Our target is methylthioribulose-1-phosphate dehydratase from Sphingomonadales, an enzyme of methionine salvage. The site is a helical surface bordered by loops, where nonpolar side chains lie among charged ones.

The target's sequence: MDPMTASTLAEAKAQIIAAGRWLDGKGWAPATAGNYSMRLPDGRFAITVSGWHKGRLTDFGVMTVDAEGKSLDGKKPSAETALHMALYARFPQVNAVLHSHSPEAVGMSRAYRKATHYKLTGHEMLKVLPGFTTHDAVFALPIVDNSQDMADILTALEPAMLAESPPPAYLIRGHGLYGWGRDMAEAERVIEGVEWMIAAELAEARFRESMR

Our starting point, a 71-residue minibinder: RKMTKKEIEKILKKMSKKELKAELKRIAKSGEMKAYYKILSKKKKYTKKELFNVLLGYYLYRYNPAYRRYR

Computed backbone of the complex, before any changes:
Amino acid sequence: MDPMTASTLAEAKAQIIAAGRWLDGKGWAPATAGNYSMRLPDGRFAITVSGWHKGRLTDFGVMTVDAEGKSLDGKKPSAETALHMALYARFPQVNAVLHSHSPEAVGMSRAYRKATHYKLTGHEMLKVLPGFTTHDAVFALPIVDNSQDMADILTALEPAMLAESPPPAYLIRGHGLYGWGRDMAEAERVIEGVEWMIAAELAEARFRESMR
Amino acid sequence: RKMTKKEIEKILKKMSKKELKAELKRIAKSGEMKAYYKILSKKKKYTKKELFNVLLGYYLYRYNPAYRRYR
């Protein structure tokens, strides 16, 4: 067992609660937005309950679902539960999924109204992403249009996910970022790395504007 | 048996939109990752290209180990 994975439901709840506090401290868990999950060894998944402020989760704010996203606790899971289950189904090695809401990523995704990707290149921070070992790489962050029908989002993602080296994250236009990992620490690094690089490019754009 | 992306594409290119949609419903009931394809099978409207890409993903996952790797 990887030391950062959860071996019990109690461990998964603790890691999800801590991730929520961490994301809230970054400003990436506004209001009741966001959803976080972890795979359990017994084939169940721990996921955040709908309607909670994600920086203020308790054990009662985390529930269990099966592989189809069906509630096992009688609680109401996130409307986006299907997006988590799709990642777990496609990537057996994934044990944590995080969804952040940042003004920077949302703003960038809206500014590029028709882009299907946003290229992140030349950043030392690329090295925190799985599969990236140098700043001289290019990460083409997929961007898909928002929808309240999760099948629309999943269908739109399929071309990006067909790569032999699939992306570790994707962005929903006007909505927020999904990042995942083999454990919670990796999922957190993916989210932080991508959000940091987007913010750095916005800072670069401001300097370029002031130099005109 | 391993299949290349091009071999799978050739097979799928011969299928009509109706045949592709029927195949999606079939794999949603009994295929690998059936929970995932069950969600996709409920989408109200598909283009032929969307169905092609969805089924390409299924058959790559099933028949090409290179497409099962996590980064």

Every structure and binding outcome we discuss comes from computation, not measurement. Replacements are always in the binder, and the residues they touch belong to the target.

## Design 1

We begin with K5R/A35I. Lys5, in the first helix, has no steady contact, while Ala35, in the third, rests against the target's Glu68. Note that the pair is expected to leave the complex about as stable as before.

Arg5 hydrogen-bonds to the backbone of Leu162, and the larger Ile35 also reaches Ala67 and Ala89. Hydrogen bonds lost elsewhere may offset these gains. The starting design remains the running best.

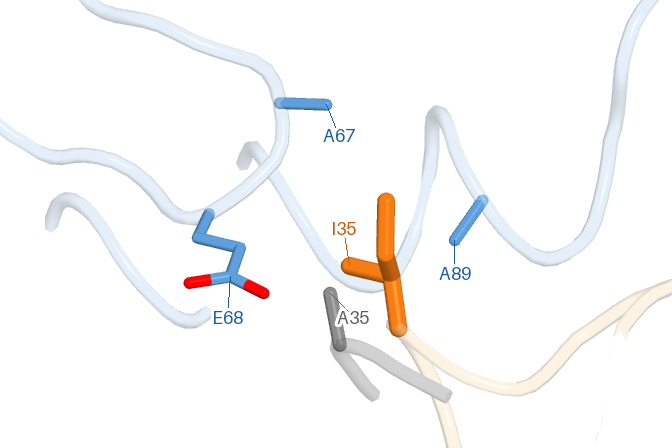
A35I beside the target's Ala67, Glu68 and Ala89, with the old side chain gray, the new one orange and target residues blue. The close-ups each come from a single predicted structure, whose polar contacts are dashed; only those that persist from model to model count as bonds in the text.

## Design 2

Y67E/R71M changes the binder's tail, where Tyr67 lies against Leu162, Ala163 and Glu164, and Arg71 against Phe132 and Ser165. Our calculations indicate that this strongly disfavors complex formation.

The binder shifts, its Glu67 finds no steady partner, and Met71 only grazes Ser165. Trading a ring for an acid near the target's Glu164 could be costly, though either replacement may be responsible. We keep neither.

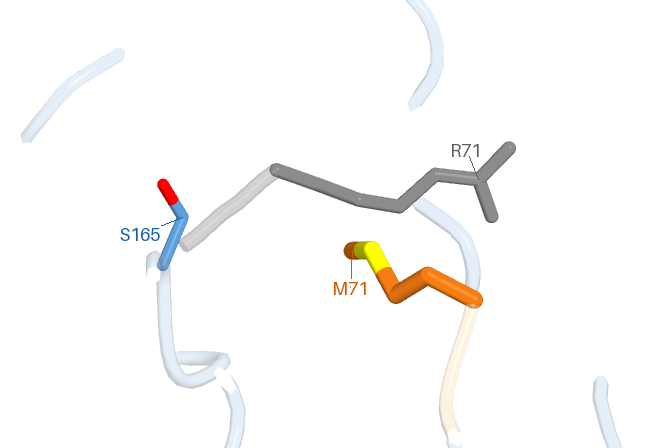
R71M near the target's Ser165, with the old binder laid onto the new pose.

## Design 3

Next comes M33R/G57S/A66K. Met33, in a loop, contacts Ala89 and Arg90; Gly57, in the fourth helix, skims Glu158 and Leu162; and Ala66, in the tail, meets Glu164. My guess, from the modelling, is that binding stays about the same.

Arg33 hydrogen-bonds to the backbone of Arg90, Ser57 bonds to Arg90 and Glu158, and Lys66 forms a salt bridge with Glu164. Repulsion between the two arginines, along with hydrogen bonds lost elsewhere, may cancel the benefit. The running best stands.

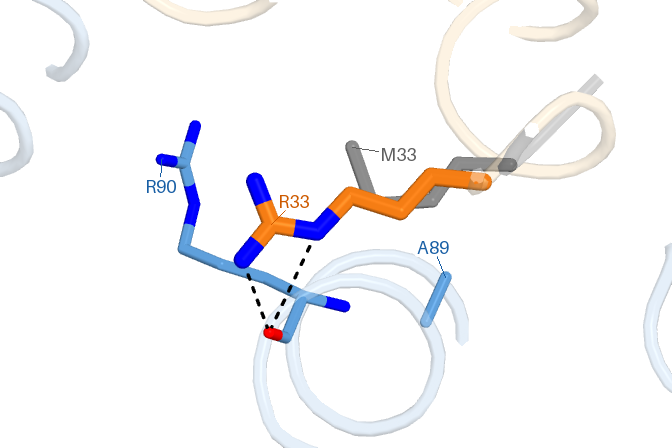
M33R beside the target's Ala89 and Arg90.

## Design 4

In Y37K/R69Q, Tyr37 of the third helix has no steady partner, and Arg69 of the tail brushes Phe91, Gln93, Glu164 and Pro166. This design is predicted to underperform the running best.

Lys37 makes no steady contact either, and Gln69 no longer reaches Glu164. Removing a positive charge near that acid might matter, but such faint contacts explain little. We set both aside.

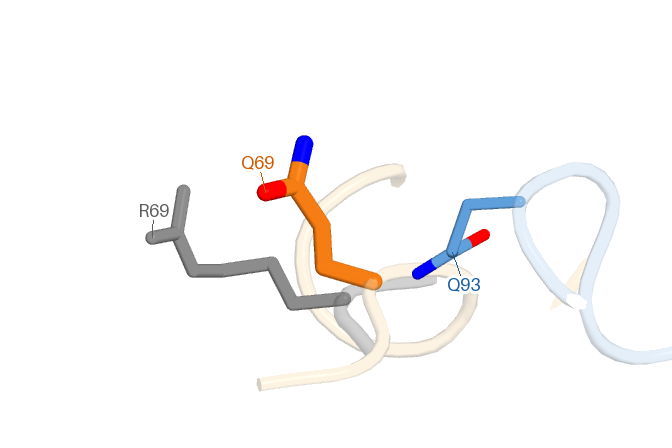
R69Q near the target's Gln93.

## Design 5

Consider L40I/R68Y. Leu40, in the third helix, sits against Ala151 and Leu154, while the tail's Arg68 just reaches Gln93. This variant's predicted engagement with the target fades sharply.

Ile40 touches Leu154 and Thr155, Tyr68 grazes Leu162, and the binder's neighboring Tyr67 loses Leu162 and Ala163. Isoleucine branches closer to the backbone and may fit poorly, or the new ring may disturb the tail. Neither is kept.

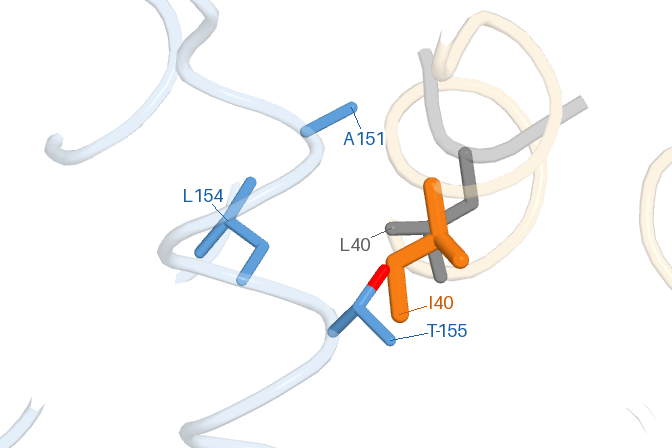
L40I among the target's Ala151, Leu154 and Thr155.

## Design 6

Now take M33R/A35I/N53F. Met33 contacts Ala89 and Arg90, Ala35 contacts Glu68, and Asn53, in the fourth helix, lightly touches Glu158, Pro159 and Leu162. With these replacements, the binder is expected to bind more tightly.

Phe53 lies against all three of the residues that asparagine brushed. Arg33 again bonds to the backbone of Arg90, and Ile35 spreads over Ala67, Glu68 and Ala89. Covering nonpolar proline and leucine with a ring is a plausible gain, but no design tests it alone. All three go forward in the new running best.

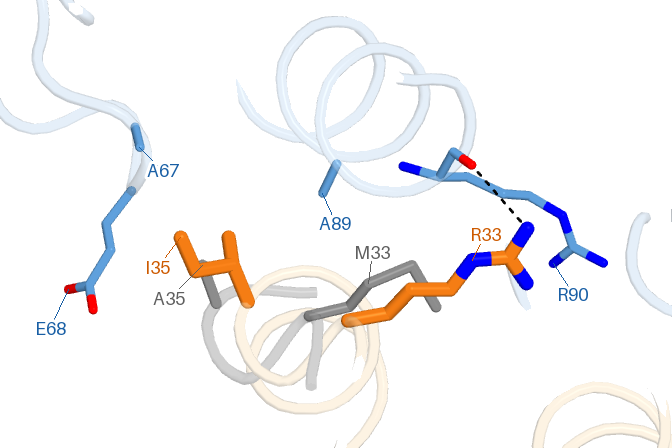
M33R and A35I with the target's Ala67, Glu68, Ala89 and Arg90.

## Design 7

L40M/E50D alters Leu40, which now rests on Leu154, and Glu50, which meets Thr155 from the fourth helix. Note that this pair is expected to weaken the complex greatly.

The binder has no reliable modelled placement, so we cannot read new contacts. Flexible methionine may fill leucine's space poorly, or the shorter aspartate may support the helix less well. We stay with design 6.

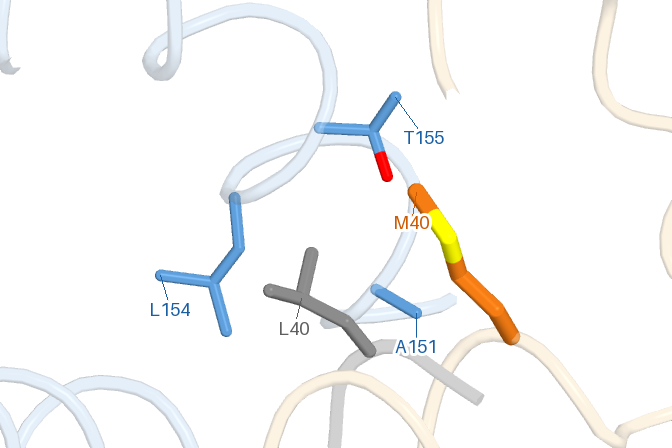
L40M near the target's Ala151, Leu154 and Thr155, with the variant laid onto the earlier design's pose.

## Design 8

A66K/R69K returns us to the tail. Ala66 touches Glu164, and in the running best Arg69 hydrogen-bonds to Ser165. Our calculations indicate that the pair favors complex formation.

Lys66 lies against Glu164 without a salt bridge, Lys69 merely brushes that acid, and the binder's Val54 gains contact with Glu158. Extra positive charge near Glu164 may help, although the contacts offer no clear explanation. Both lysines go forward, making this the running best.

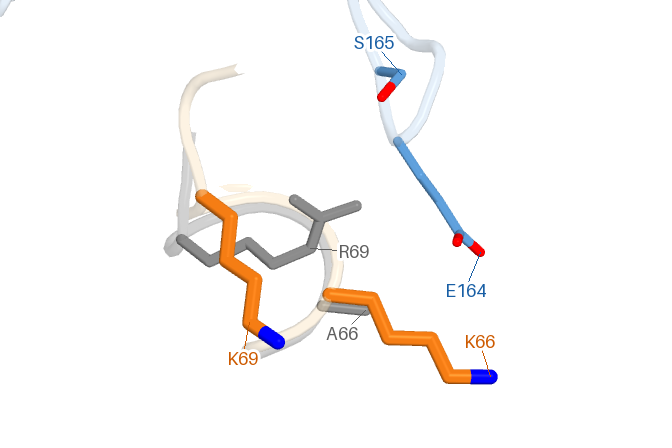
A66K and R69K near the target's Glu164 and Ser165.

## Design 9

With R33H/F53I/Y67W, we change Arg33, bonded to the backbone of Arg90; Phe53, lying on Pro159 and Leu162; and Tyr67, spanning Leu162 through Glu164. My reading of the prediction is that binding weakens greatly.

His33 loses the backbone bond, while Ile53 still covers its patch. Trp67 bonds to the backbone of Leu162 but gives up Ala163, and the binder's Tyr70 moves from Phe91 and Gln93 toward Glu164, Ser165 and Pro166. The bulkier ring may displace the tail, though we cannot separate the three effects. None is kept.

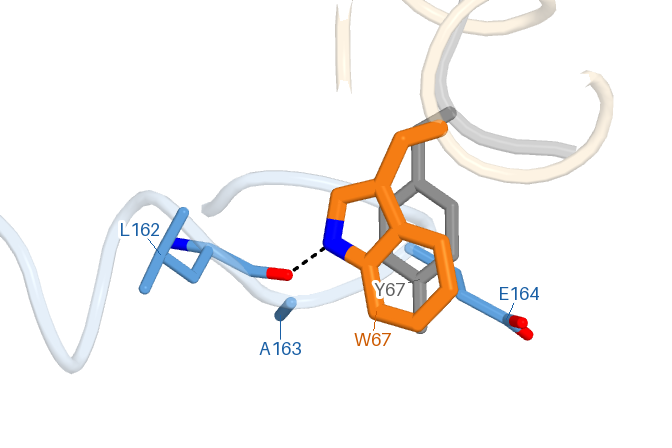
Y67W beside the target's Leu162, Ala163 and Glu164.

## Design 10

S30I/I39M/V54I involves Ser30, a loop residue without a steady partner; Ile39, on Met85 and Ala86; and Val54, on Glu158. This design is predicted to roughly match the running best.

Ile30 also stays clear of the target, while Met39 and Ile54 keep their predecessors' partners. Similar nonpolar side chains seem to do similar work here. We stay with design 8.

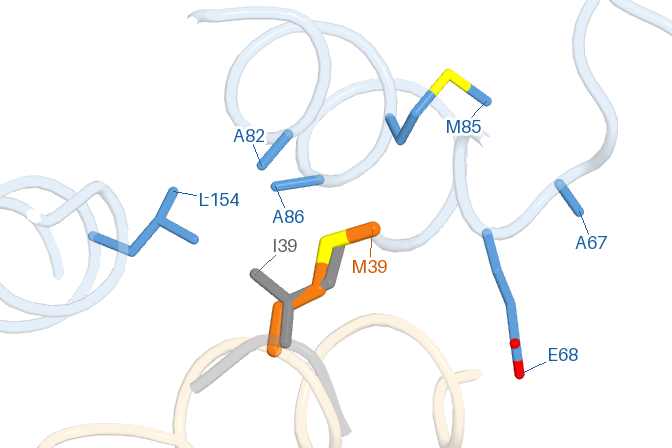
I39M amid the target's Ala67, Glu68, Ala82, Met85, Ala86 and Leu154.

## Design 11

I39M/G57S pairs a replacement in the third helix, where Ile39 contacts Met85 and Ala86, with one in the fourth, where Gly57 skims Glu158 and Leu162. The variant's engagement with the target is predicted to fade.

Met39 keeps both partners, and Ser57 hydrogen-bonds to Arg90 and Glu158. Each replacement has already appeared in a design that held level, and these contacts do not explain the decline. We drop the pair.

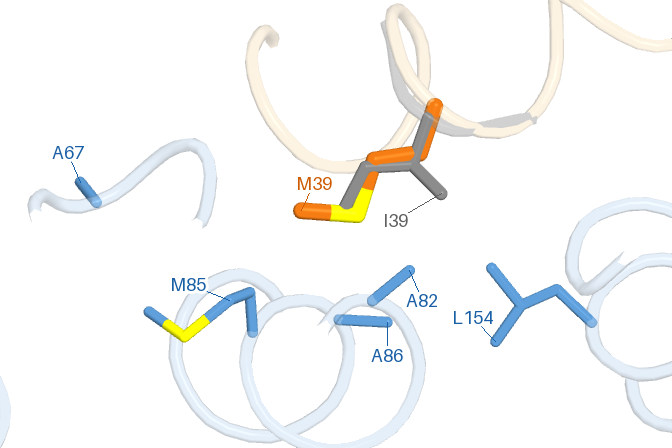
I39M amid the target's Ala67, Ala82, Met85, Ala86 and Leu154.

## Design 12

In E32P/G57S, the loop residue Glu32 has no steady contact, and Gly57 again lies just within reach of Glu158 and Leu162. With this pair, the binder is expected to bind about as tightly.

Pro32 finds no partner. Ser57 makes its bonds to Arg90 and Glu158, but the binder's Tyr46 loses its bond to Thr155, and Val54 leaves Glu158. Exposed polar groups already bond with water, so a new hydrogen bond may bring little net gain. The running best stands.

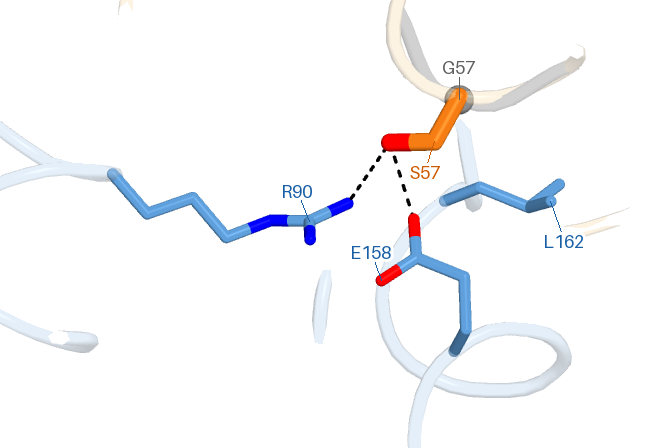
G57S beside the target's Arg90, Glu158 and Leu162.

## Design 13

F53H/V54M changes neighbors in the fourth helix: Phe53, on Pro159 and Leu162, and Val54, on Glu158. Note that the expected effect is a much weaker complex.

The calculation cannot place this binder with confidence. Polar histidine may suit the nonpolar patch poorly, or the longer methionine may crowd the interface. We keep neither.

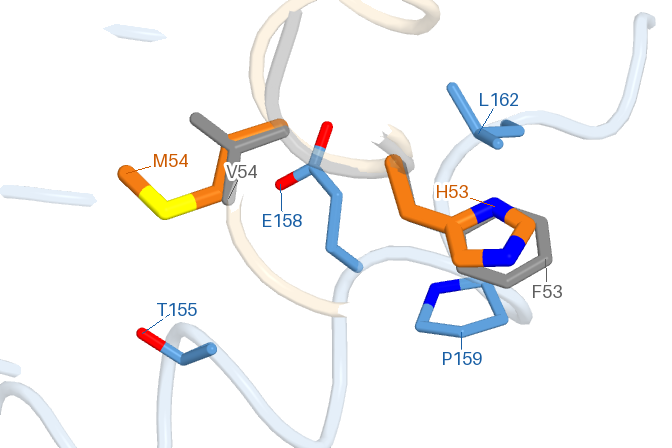
F53H and V54M near the target's Thr155, Glu158, Pro159 and Leu162, with the variant laid onto the earlier design's pose.

## Design 14

Next is K5R/I39M/Y46H. Lys5 has no steady partner, Ile39 contacts Met85 and Ala86, and Tyr46, in a loop, both rests on Thr155 and hydrogen-bonds to it. Our calculations indicate that the set is roughly neutral toward complex formation.

Arg5 brushes Leu162, Met39 keeps the same partners, and His46 only grazes Thr155. That suggests the tyrosine's hydrogen bond is dispensable. Design 8 remains the running best.

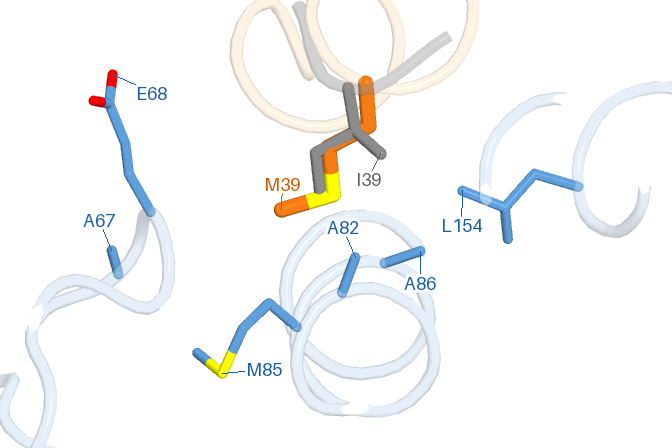
I39M with the target's Ala67, Glu68, Ala82, Met85, Ala86 and Leu154.

## Design 15

K38R/Y70F alters Lys38, which forms a salt bridge from the third helix to the target's Glu68, and Tyr70, which nestles against Phe91, Gln93, Val94 and Arg182. My guess, following the computation, is that binding becomes far weaker.

Arg38 preserves the salt bridge, but Phe70 retains only Phe91 and Gln93. Tyrosine's hydroxyl may help seat the ring, although the arginine could also contribute. Both are set aside.

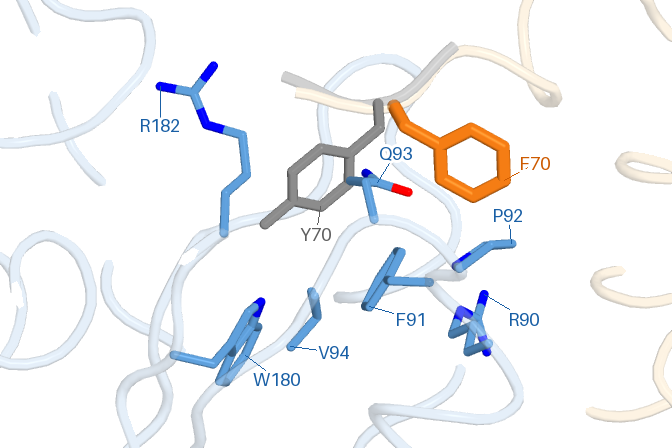
Y70F among the target's Arg90, Phe91, Pro92, Gln93, Val94, Trp180 and Arg182.

## Design 16

F53W/Y67T/K69E changes Phe53, on Pro159 and Leu162; Tyr67, along Leu162 through Glu164; and Lys69, at the edge of Glu164. This design is predicted to fall far short of the running best.

No dependable pose emerges. Tryptophan may be too large, threonine offers less surface than tyrosine, and glutamate could repel Glu164. Any of these might matter, and none goes forward.

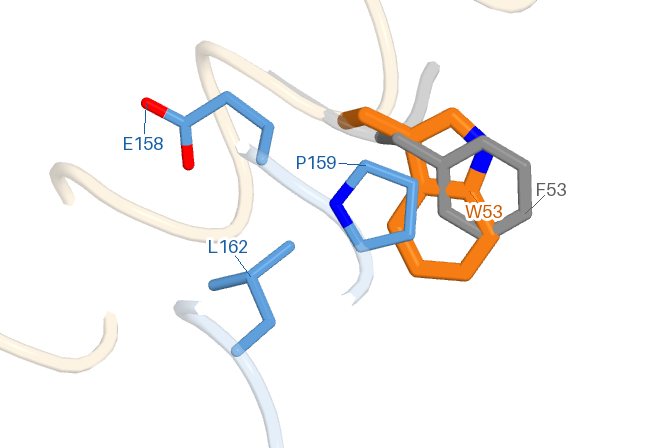
F53W near the target's Glu158, Pro159 and Leu162.

## Design 17

In Y46H/V54I/G57S, Tyr46 starts out bonded to Thr155, Val54 rests on Glu158, and Gly57 skims Glu158 and Leu162. The variant's predicted engagement with the target remains about steady.

His46 and Ile54 make only light contact, while Ser57 again bonds to Arg90 and Glu158. Those gains and losses may balance, or may simply be small. The running best stands.

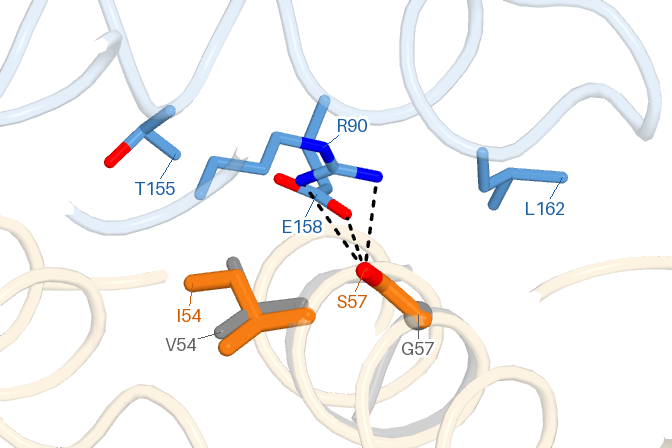
G57S and V54I with the target's Arg90, Thr155, Glu158 and Leu162.

## What the predictions favor

The overall best is design 8, which carries M33R/A35I/N53F/A66K/R69K. It is predicted to bind far better than the start, with a confidently modelled interface.

Its sequence: RKMTKKEIEKILKKMSKKELKAELKRIAKSGERKIYYKILSKKKKYTKKELFFVLLGYYLYRYNPKYRKYR

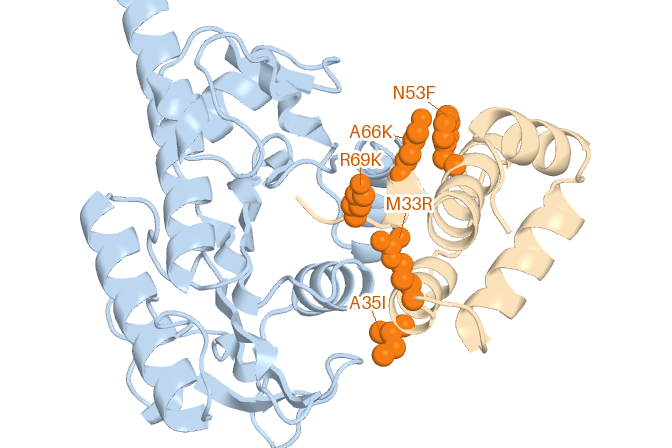
The whole final complex, with the target pale blue, the binder pale orange and the side chains that differ from the start as orange spheres.

The predictions favor nonpolar coverage of the target's helices, with the binder's Phe53 over Pro159 and Leu162, Leu56 on Leu162, Leu40 on Leu154, and isoleucine, or in some combinations methionine, at position 39 against Met85 and Ala86. Ile35 extends that coverage to the target's Ala67 and Ala89.

Polar contacts accompany this packing. The binder's Tyr36 bonds to Arg90 and Glu158, its Arg33 bonds to the backbone of Arg90, and its Lys38 and Lys43 pair with the target's Glu68 and Asp152. In the tail, the predictions favor tyrosines at 67 and 70, against the Leu162 and Phe91 regions respectively, and lysines at 66 and 69 near Glu164.

Binder positions 46 and 54 tolerate histidine and isoleucine respectively, while serine at 57 adds hydrogen bonds without a predicted gain in any design. Avoid acids in the tail near Glu164, and be wary of replacing Leu40, Phe53, Tyr67 or Tyr70, even conservatively. Every design that does so has much weaker predicted binding, though each also carries other replacements, so no single position can take the blame.